A phenylalanine sits exposed on a helix of the target, a RelE/ParE family toxin from a type II toxin-antitoxin system of Pseudomonadota. Its ring belongs to a hydrophobic patch with a charged rim, across which a 76-residue minibinder lays its sheet.

Target sequence: MSWEVSFEAPAQAEIAEAFDWYEQRSYGLGGDFLRVIAAAAEHLERNPEAFPAARGRFRRILLRRFPYALHFELLNGQRVSVLACLHHRRDPARWPGN

Starting binder: MRRYTFRSFGRNVIVETDSPEDYEKARALLVRNPKTGLYYLYLETKDGDGPVYYLTLGEDVEVDPDDPNTLTVRLR

In silico complex, binder last:
């Protein structure tokens, strides 16, 4: 049983910004970041409920290797809406539900 | 020329390529940079790794005239 994962425009913009930052640091590092995003999305497709809500109805999945988290919520009809991709130590005030 | 259809971030992404690589089981992420307008396409192969393409609207990426939620990407 599979969930449909969608990324909202703000999350996509944050991913692009992180991609550019990492790629400027080292060639290929942006690609590594996108690979980790893809793996996290796959986890959400299979079992998003494994990541309990932390603030209100918003949940988060921490990315491997990178200090970012995807912030998401579950919607009716087995859909996952990813609302943000935020640095989990630098931007806590920007988390969904604040 | 081969054609593959992916669902990426709520959009349909059609990838057209001359590559002999089989993308039938691949994953794709298409991300638009709002500052530059460039698209970044990550196309993961069955080996769990893959290239990132830097794509330009009107050159490499076309919006379907009948469905703005569908993009066609031509890879070189």
């Amino acid at each position: 049983m599979s969930w449909e994962v969608s990324f909202e425009a703000p999350a996509q913009a944050e991913i692009a910004e992180a991609f550019d930052w990492y790629e400027q640091r080292s060639y290929g590092l942006g690609g590594d970041f996108l690979r980790v995003i893809a793996a996290a999305a796959e986890h959400l497709e299979r079992n998003p409920e494994a990541f309990p809500a932390a603030r209100g109805r918003f949940r988060r999945i921490l990315l491997r290797r990178f200090p970012y988290a995807l912030h998401f919520e579950l919607l009716n009809g087995q859909r996952v809406s990813v609302l943000a991709c935020l640095h989990h130590r630098r931007d806590p005030a920007r988390w969904p539900g604040n | 020329m081969r054609r593959y259809t992916f669902r990426s971030f709520g959009r349909n992404v059609i990838v057209e390529t001359d590559s002999p690589e089989d993308y039938e089981k691949a994953r794709a992420l298409l991300v638009r940079n709002p500052k530059t307008g460039l698209y970044y396409l990550y196309l993961e192969t069955k080996d769990g790794d893959g290239p990132v393409y830097y794509l330009t609207l009107g050159e490499d990426v076309e919006v379907d005239p009948d469905d703005p939620n569908t993009l066609t990407v031509r890879l070189r």

That phenylalanine is target F19, initially met by binder Y40, V52 and Y54. Structures and outcomes here are all computed, so each verdict is a prediction and not a measurement. Each candidate makes one change to the baseline, the best binder so far.

## Candidate 1: position 30

With L to Q at position 30, predicted binding deteriorates sharply. Binder L30, on strand 3, only grazes target Q12, yet the glutamine version cannot be placed reliably on the target. The leucine may support the binder's own fold, and it stays.

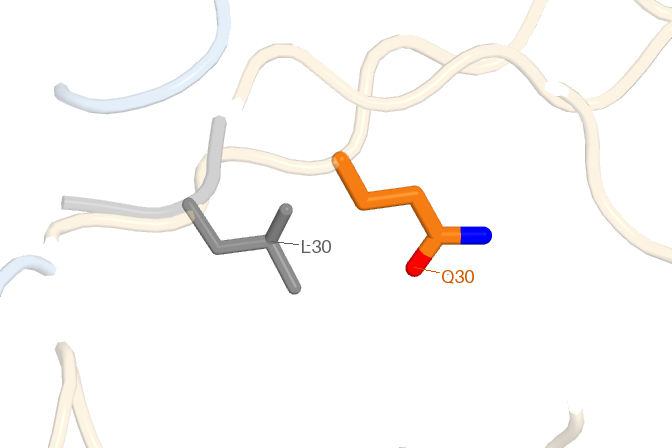
L to Q at position 30, overlaid on the earlier pose, with the old side chain gray, the new one orange, and no target residue (otherwise blue) near enough to draw. Throughout, dashed lines are the polar contacts of just the one model drawn; the discussion ignores those that don't recur across predictions.

## Candidate 2: position 27

R to K at position 27 is classed as neutral for predicted affinity. On strand 3, lysine keeps the salt bridge to target E42 but loses contact with target A38, suggesting that the charge matters more. The baseline keeps arginine.

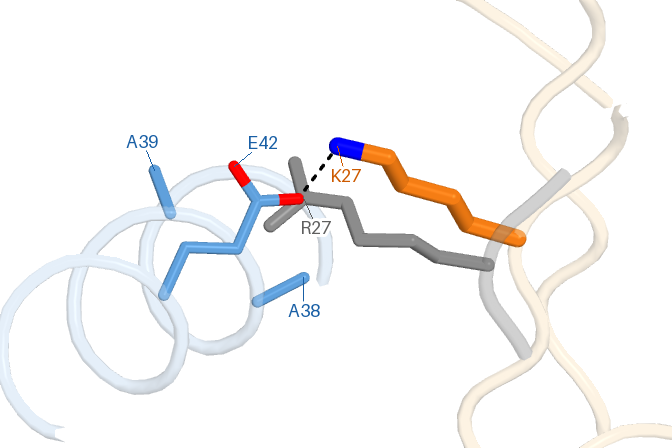
R to K at position 27, with target A38, A39 and E42.

## Candidate 3: position 54

The short version for Y to R at position 54: likely better binding. Both side chains rest against target F19 from strand 5. Arginine may preserve that packing with its long stem while its charge suits the acidic residues nearby. This becomes the baseline.

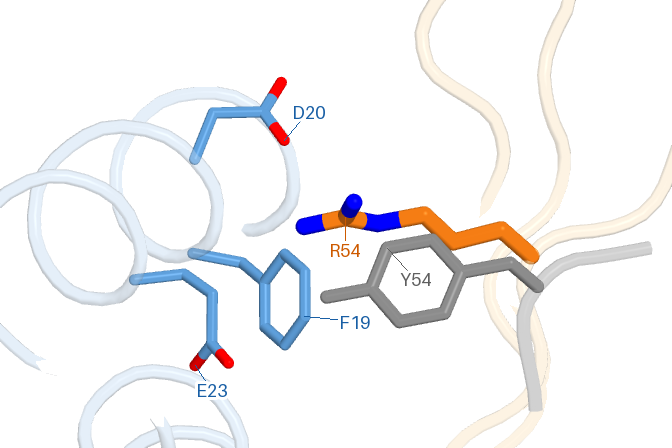
Y to R at position 54, with target F19, D20 and E23.

## Candidate 4: position 51

After P to R at position 51, predicted binding is essentially unchanged. Neither loop residue holds a lasting contact with the target. Elsewhere, binder R27 gains target A38 while binder F9 loses target V5 and A41. Proline stays.

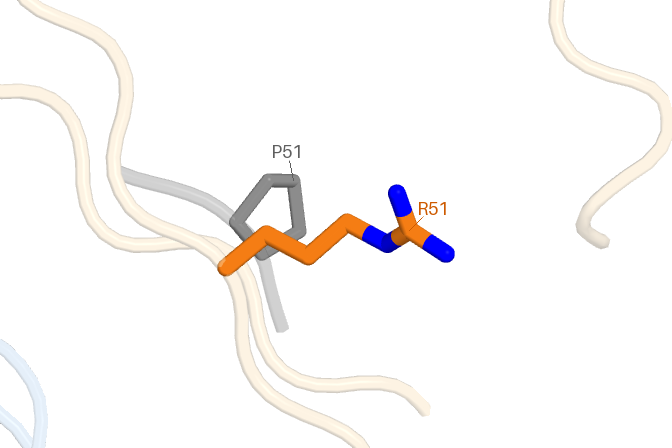
P to R at position 51, with no target residue close enough to draw.

## Candidate 5: position 33

N to D at position 33 is predicted to be strongly affinity-reducing. The strand 3 asparagine touches target A16 and hydrogen-bonds to target D20, whereas aspartate yields no dependable pose. Repulsion between two carboxylates is a plausible cause, and the change is dropped.

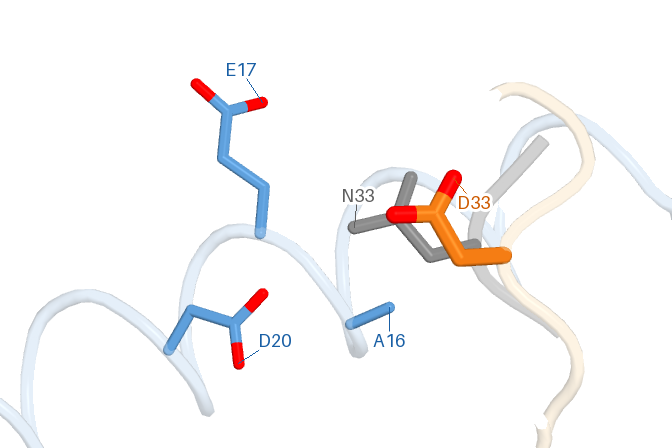
N to D at position 33, with target A16, E17 and D20.

## Candidate 6: position 52

For V to M at position 52, expect much worse binding. Methionine keeps this strand 5 position's contacts with target F19 and L34 and adds target G31, but binder Y42 loses target L34. The longer chain may disturb neighbouring packing, and valine stays.

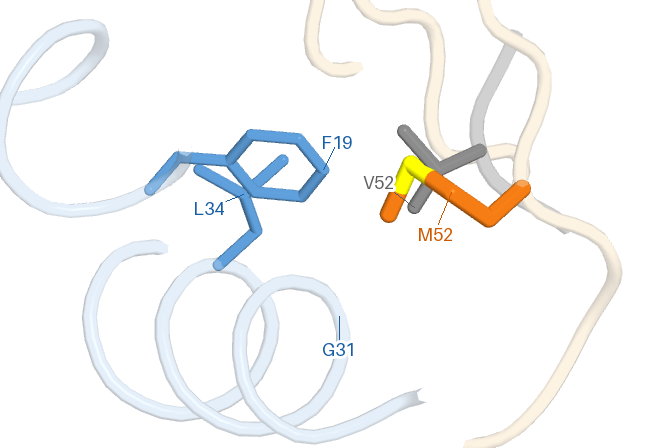
V to M at position 52, with target F19, G31 and L34.

## Candidate 7: position 31

With V to N at position 31, modelled binding falls far below the baseline. On strand 3, asparagine still touches target Q12 and I15 and adds a hydrogen bond to the Q12 backbone. However, binder L29 and Y42 lose target L34, and binder Y40 loses target A16. The new bond apparently cannot repay the lost packing, so valine remains.

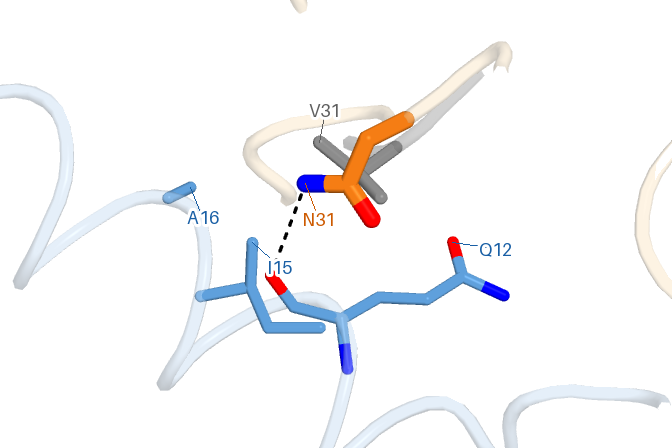
V to N at position 31, with target Q12, I15 and A16.

## Candidate 8: position 54

R to N at position 54 is classed as affinity-reducing in the prediction. Asparagine only brushes target F19, which both arginine and tyrosine lie against, so reach seems important here. Arginine is retained.

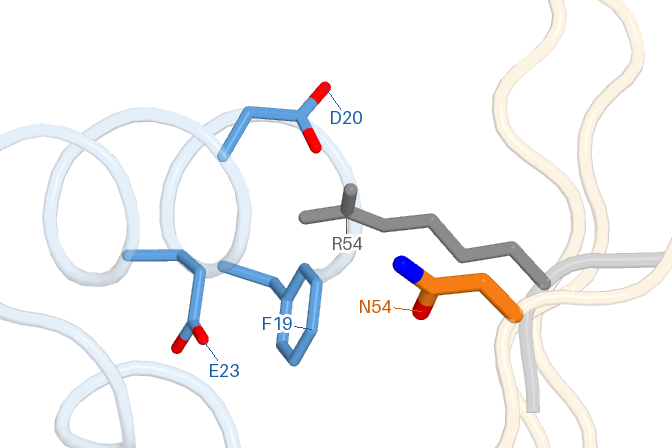
R to N at position 54, with target F19, D20 and E23.

## Candidate 9: position 57

In short, L to A at position 57 likely gives better binding. Neither residue in this loop engages the target consistently, so the contacts do not explain the gain. Alanine joins R54 in the baseline.

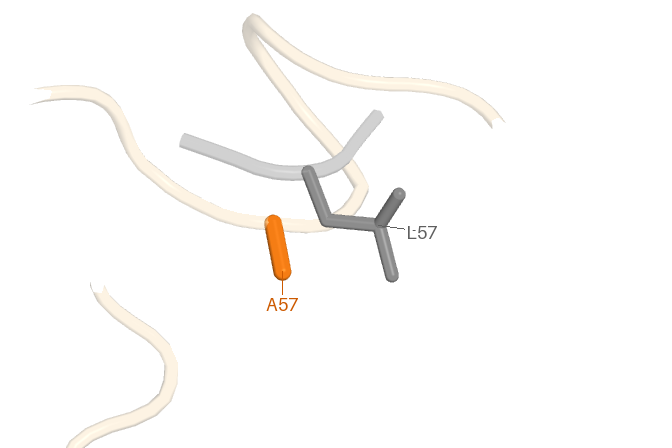
L to A at position 57, with no target residue within drawing range.

## Candidate 10: position 50

After G to R at position 50, predicted binding deteriorates greatly. The loop glycine skims target R35. Arginine forms a salt bridge with target D32 but presses against the like-charged R35, and the bridges from binder D49 to target R35 and binder R27 to target E45 disappear. These costs probably outweigh the new pairing, and glycine stays.

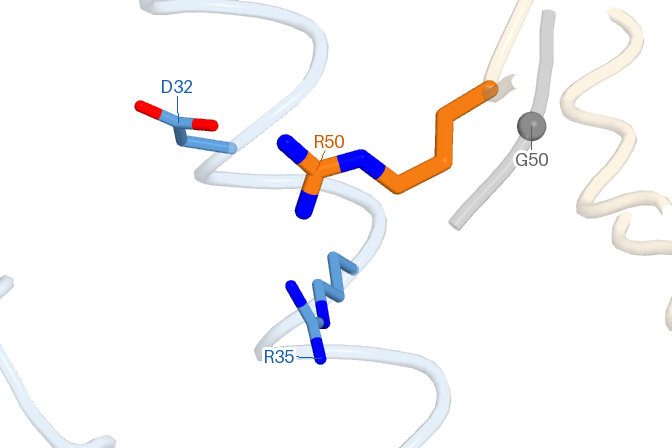
G to R at position 50, with target D32 and R35.

## Candidate 11: position 53

Y to A at position 53 is computed to be affinity-neutral. This strand 5 position has no stable target contact either way, and packing shifts elsewhere, with binder V52 trading target L34 for G31. The ring appears dispensable, though the baseline keeps it.

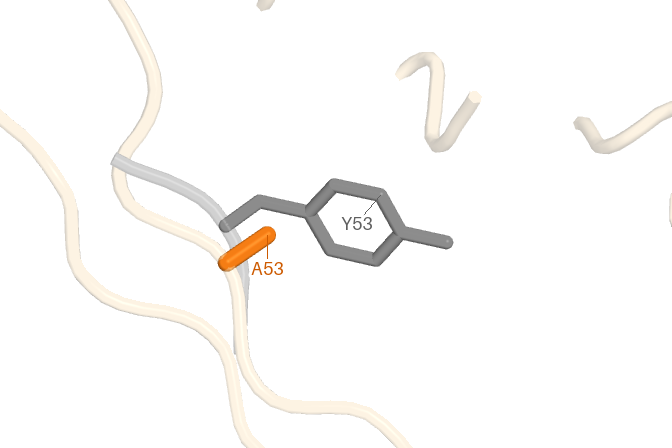
Y to A at position 53, with no target residue near enough to show.

## Candidate 12: position 10

The short version for G to I at position 10: likely much worse binding. The loop glycine makes a backbone-to-backbone hydrogen bond with target V5. Isoleucine instead leans on target Q12, which binder V31 no longer touches. A branched side chain may distort this turn, and the change is discarded.

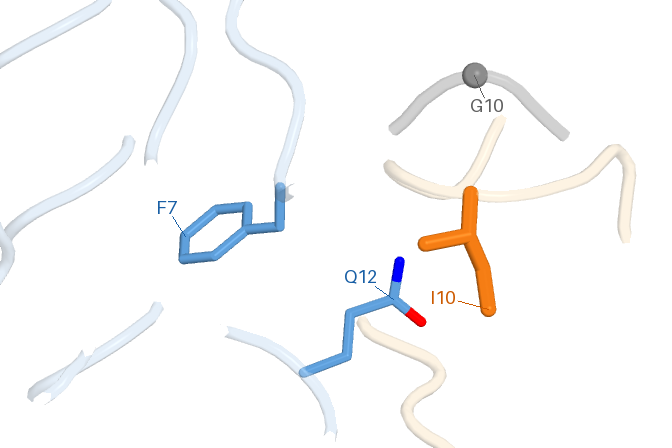
G to I at position 10, with target F7 and Q12 and the old binder overlaid on the new pose.

## Candidate 13: position 9

With F to Y at position 9, predicted binding improves. Both rings reach from the loop to target V5, F7 and A41. The hydroxyl may suit the polar rim, but the contacts give no clear reason, and binder G10 even loses its hydrogen bond to target V5. Tyrosine is carried forward.

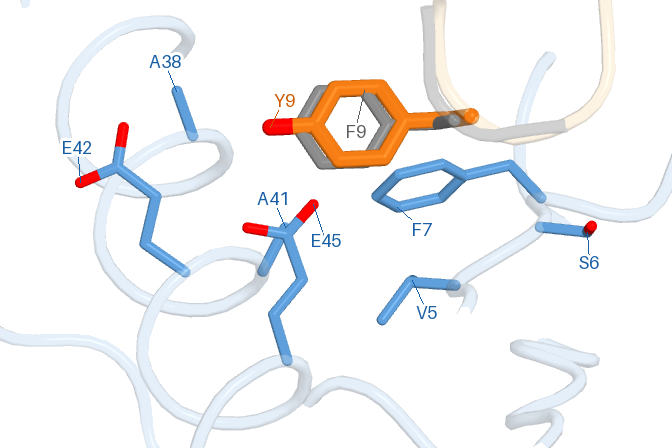
F to Y at position 9, with target residues including V5, F7, A41 and E45.

## Candidate 14: position 50

On the updated baseline, G to R at position 50 is predicted to be affinity-reducing. Glycine's backbone now hydrogen-bonds to target R35, and arginine replaces that bond with contact between two positive side chains. Repulsion fits both tests of this change. Glycine remains.

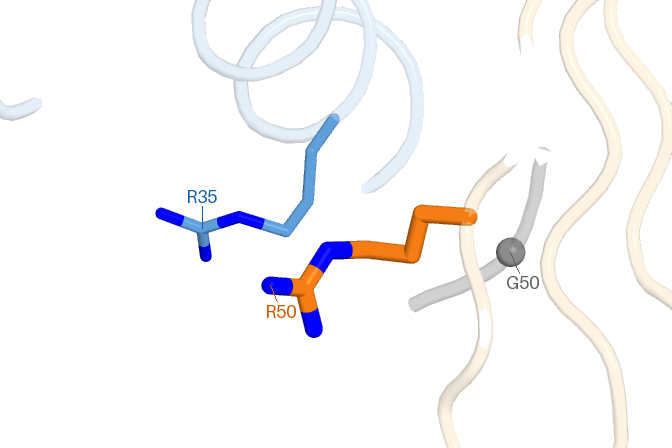
G to R at position 50, with target R35.

## Candidate 15: position 31

For V to M at position 31, expect worse binding. Methionine keeps target Q12 and I15 and reaches target F7, but binder L29 loses F7 and binder Y42 loses target L34. Together with the asparagine result, this suggests a space suited to something both compact and nonpolar. Valine stays.

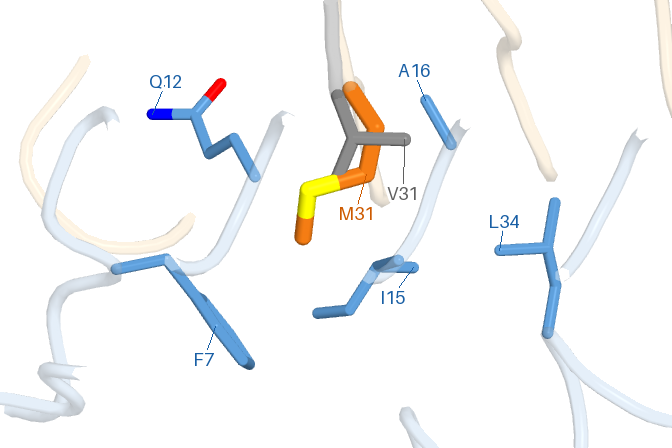
V to M at position 31, with target F7, Q12, I15, A16 and L34.

## Candidate 16: position 49

After D to Q at position 49, modelled binding holds about level. The loop's salt bridge to target R35 gives way to a glancing touch, so it seems to contribute little, perhaps because water competes for both charges. The baseline keeps aspartate.

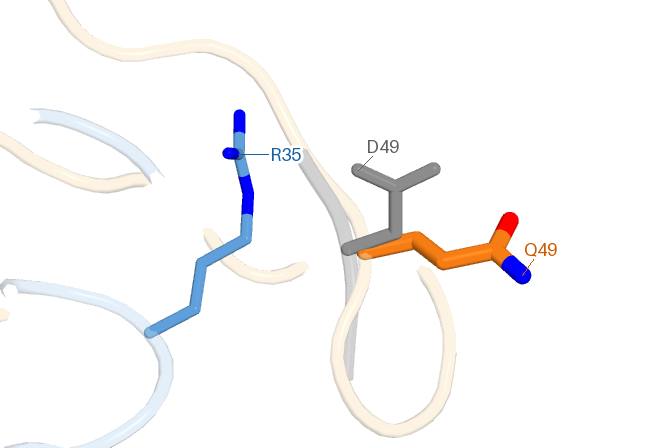
D to Q at position 49, with target R35.

## Candidate 17: position 10

G to H at position 10 is classed as a large loss in predicted affinity. Glycine lightly touches target E4, V5 and S6, while histidine settles against S6. New polar contacts elsewhere, including a salt bridge from binder R54 to target D20, do not rescue it. As with isoleucine, the turn may need glycine's small size or flexibility, and glycine is kept.

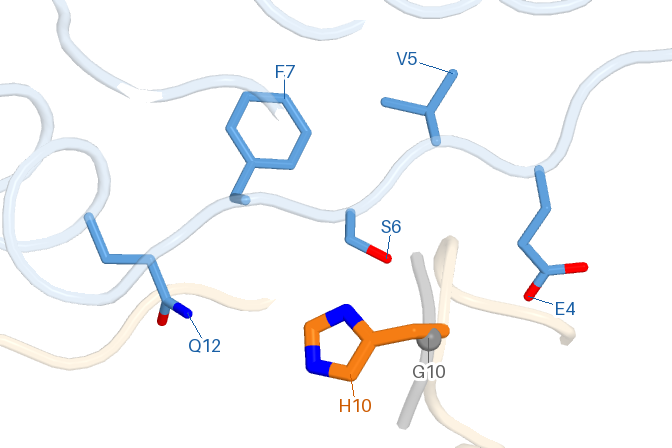
G to H at position 10, with target E4, V5, S6, F7 and Q12.

## Candidate 18: position 48

In short, G to W at position 48 likely gives far worse binding. The loop glycine grazes target R35, tryptophan finds no lasting partner, and binder G50 loses its backbone hydrogen bond to R35. The bulky ring may reshape the loop, and it is not adopted.

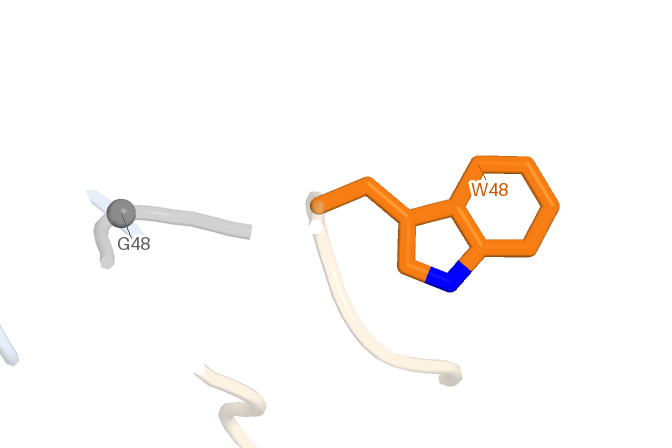
G to W at position 48, with the old binder overlaid on the new pose and no target residue close enough to draw.

## Candidate 19: position 48

With G to Y at position 48, predicted binding deteriorates. Tyrosine also gives up the light touch on target R35 without finding a partner, and binder Y40 loses its packing against target D20. Both aromatic results suggest that this loop prefers glycine, which stays.

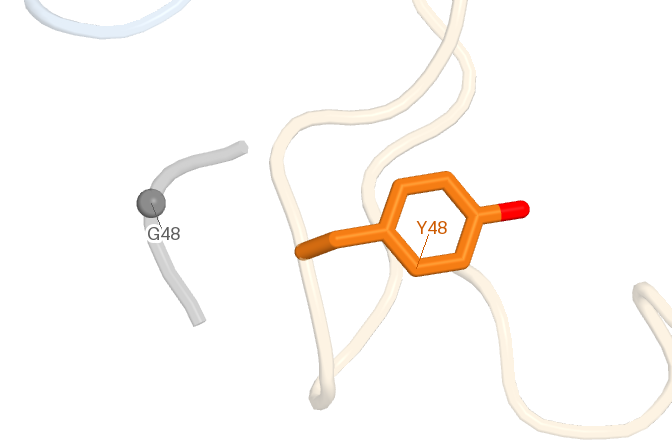
G to Y at position 48, with the old binder overlaid on the new pose and no target residue in drawing range.

## What the target favors

The best design combines Y to R at position 54, L to A at position 57 and F to Y at position 9. It is predicted to bind far better than the start, with a confidently modelled interface.

Final binder: MRRYTFRSYGRNVIVETDSPEDYEKARALLVRNPKTGLYYLYLETKDGDGPVYRLTAGEDVEVDPDDPNTLTVRLR

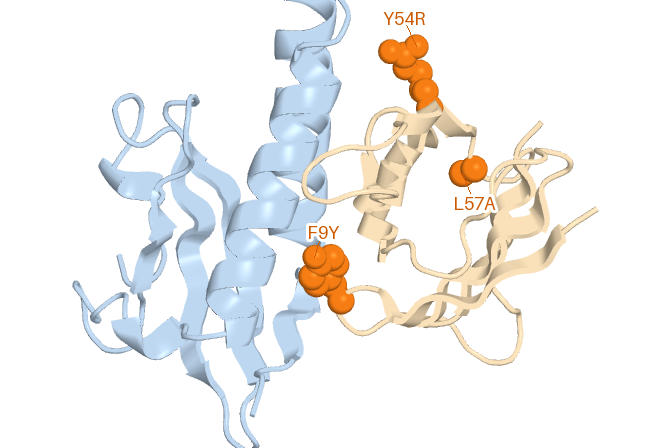
The final complex, with the target pale blue, the binder pale orange and the side chains that differ from the start as orange spheres.

The predictions favor a closely fitted hydrophobic centre. Compact binder valines at 31 and 52 meet target I15, F19 and L34, while binder L29 covers target F7 and I37. Aromatic rings surround them: binder Y9 on target V5, F7 and A41, binder Y40 on target A16 and F19, and binder Y42 on target L34, R35 and A38.

At the rim, they favor a positive residue at binder position 27 facing target E42, and neutral asparagine over aspartate at 33, near target D20. Arginine fares best of the residues tried at 54, although it shows no steady contact in the final model, and alanine is preferred at 57 for reasons the contacts leave open.

The predictions argue against replacing the binder's loop glycines at 10, 48 and 50 with large residues, lengthening either central valine, making position 31 polar, or placing a like charge beside target D20 or R35. An added contact is a poor guide by itself, so check what its neighbours lose.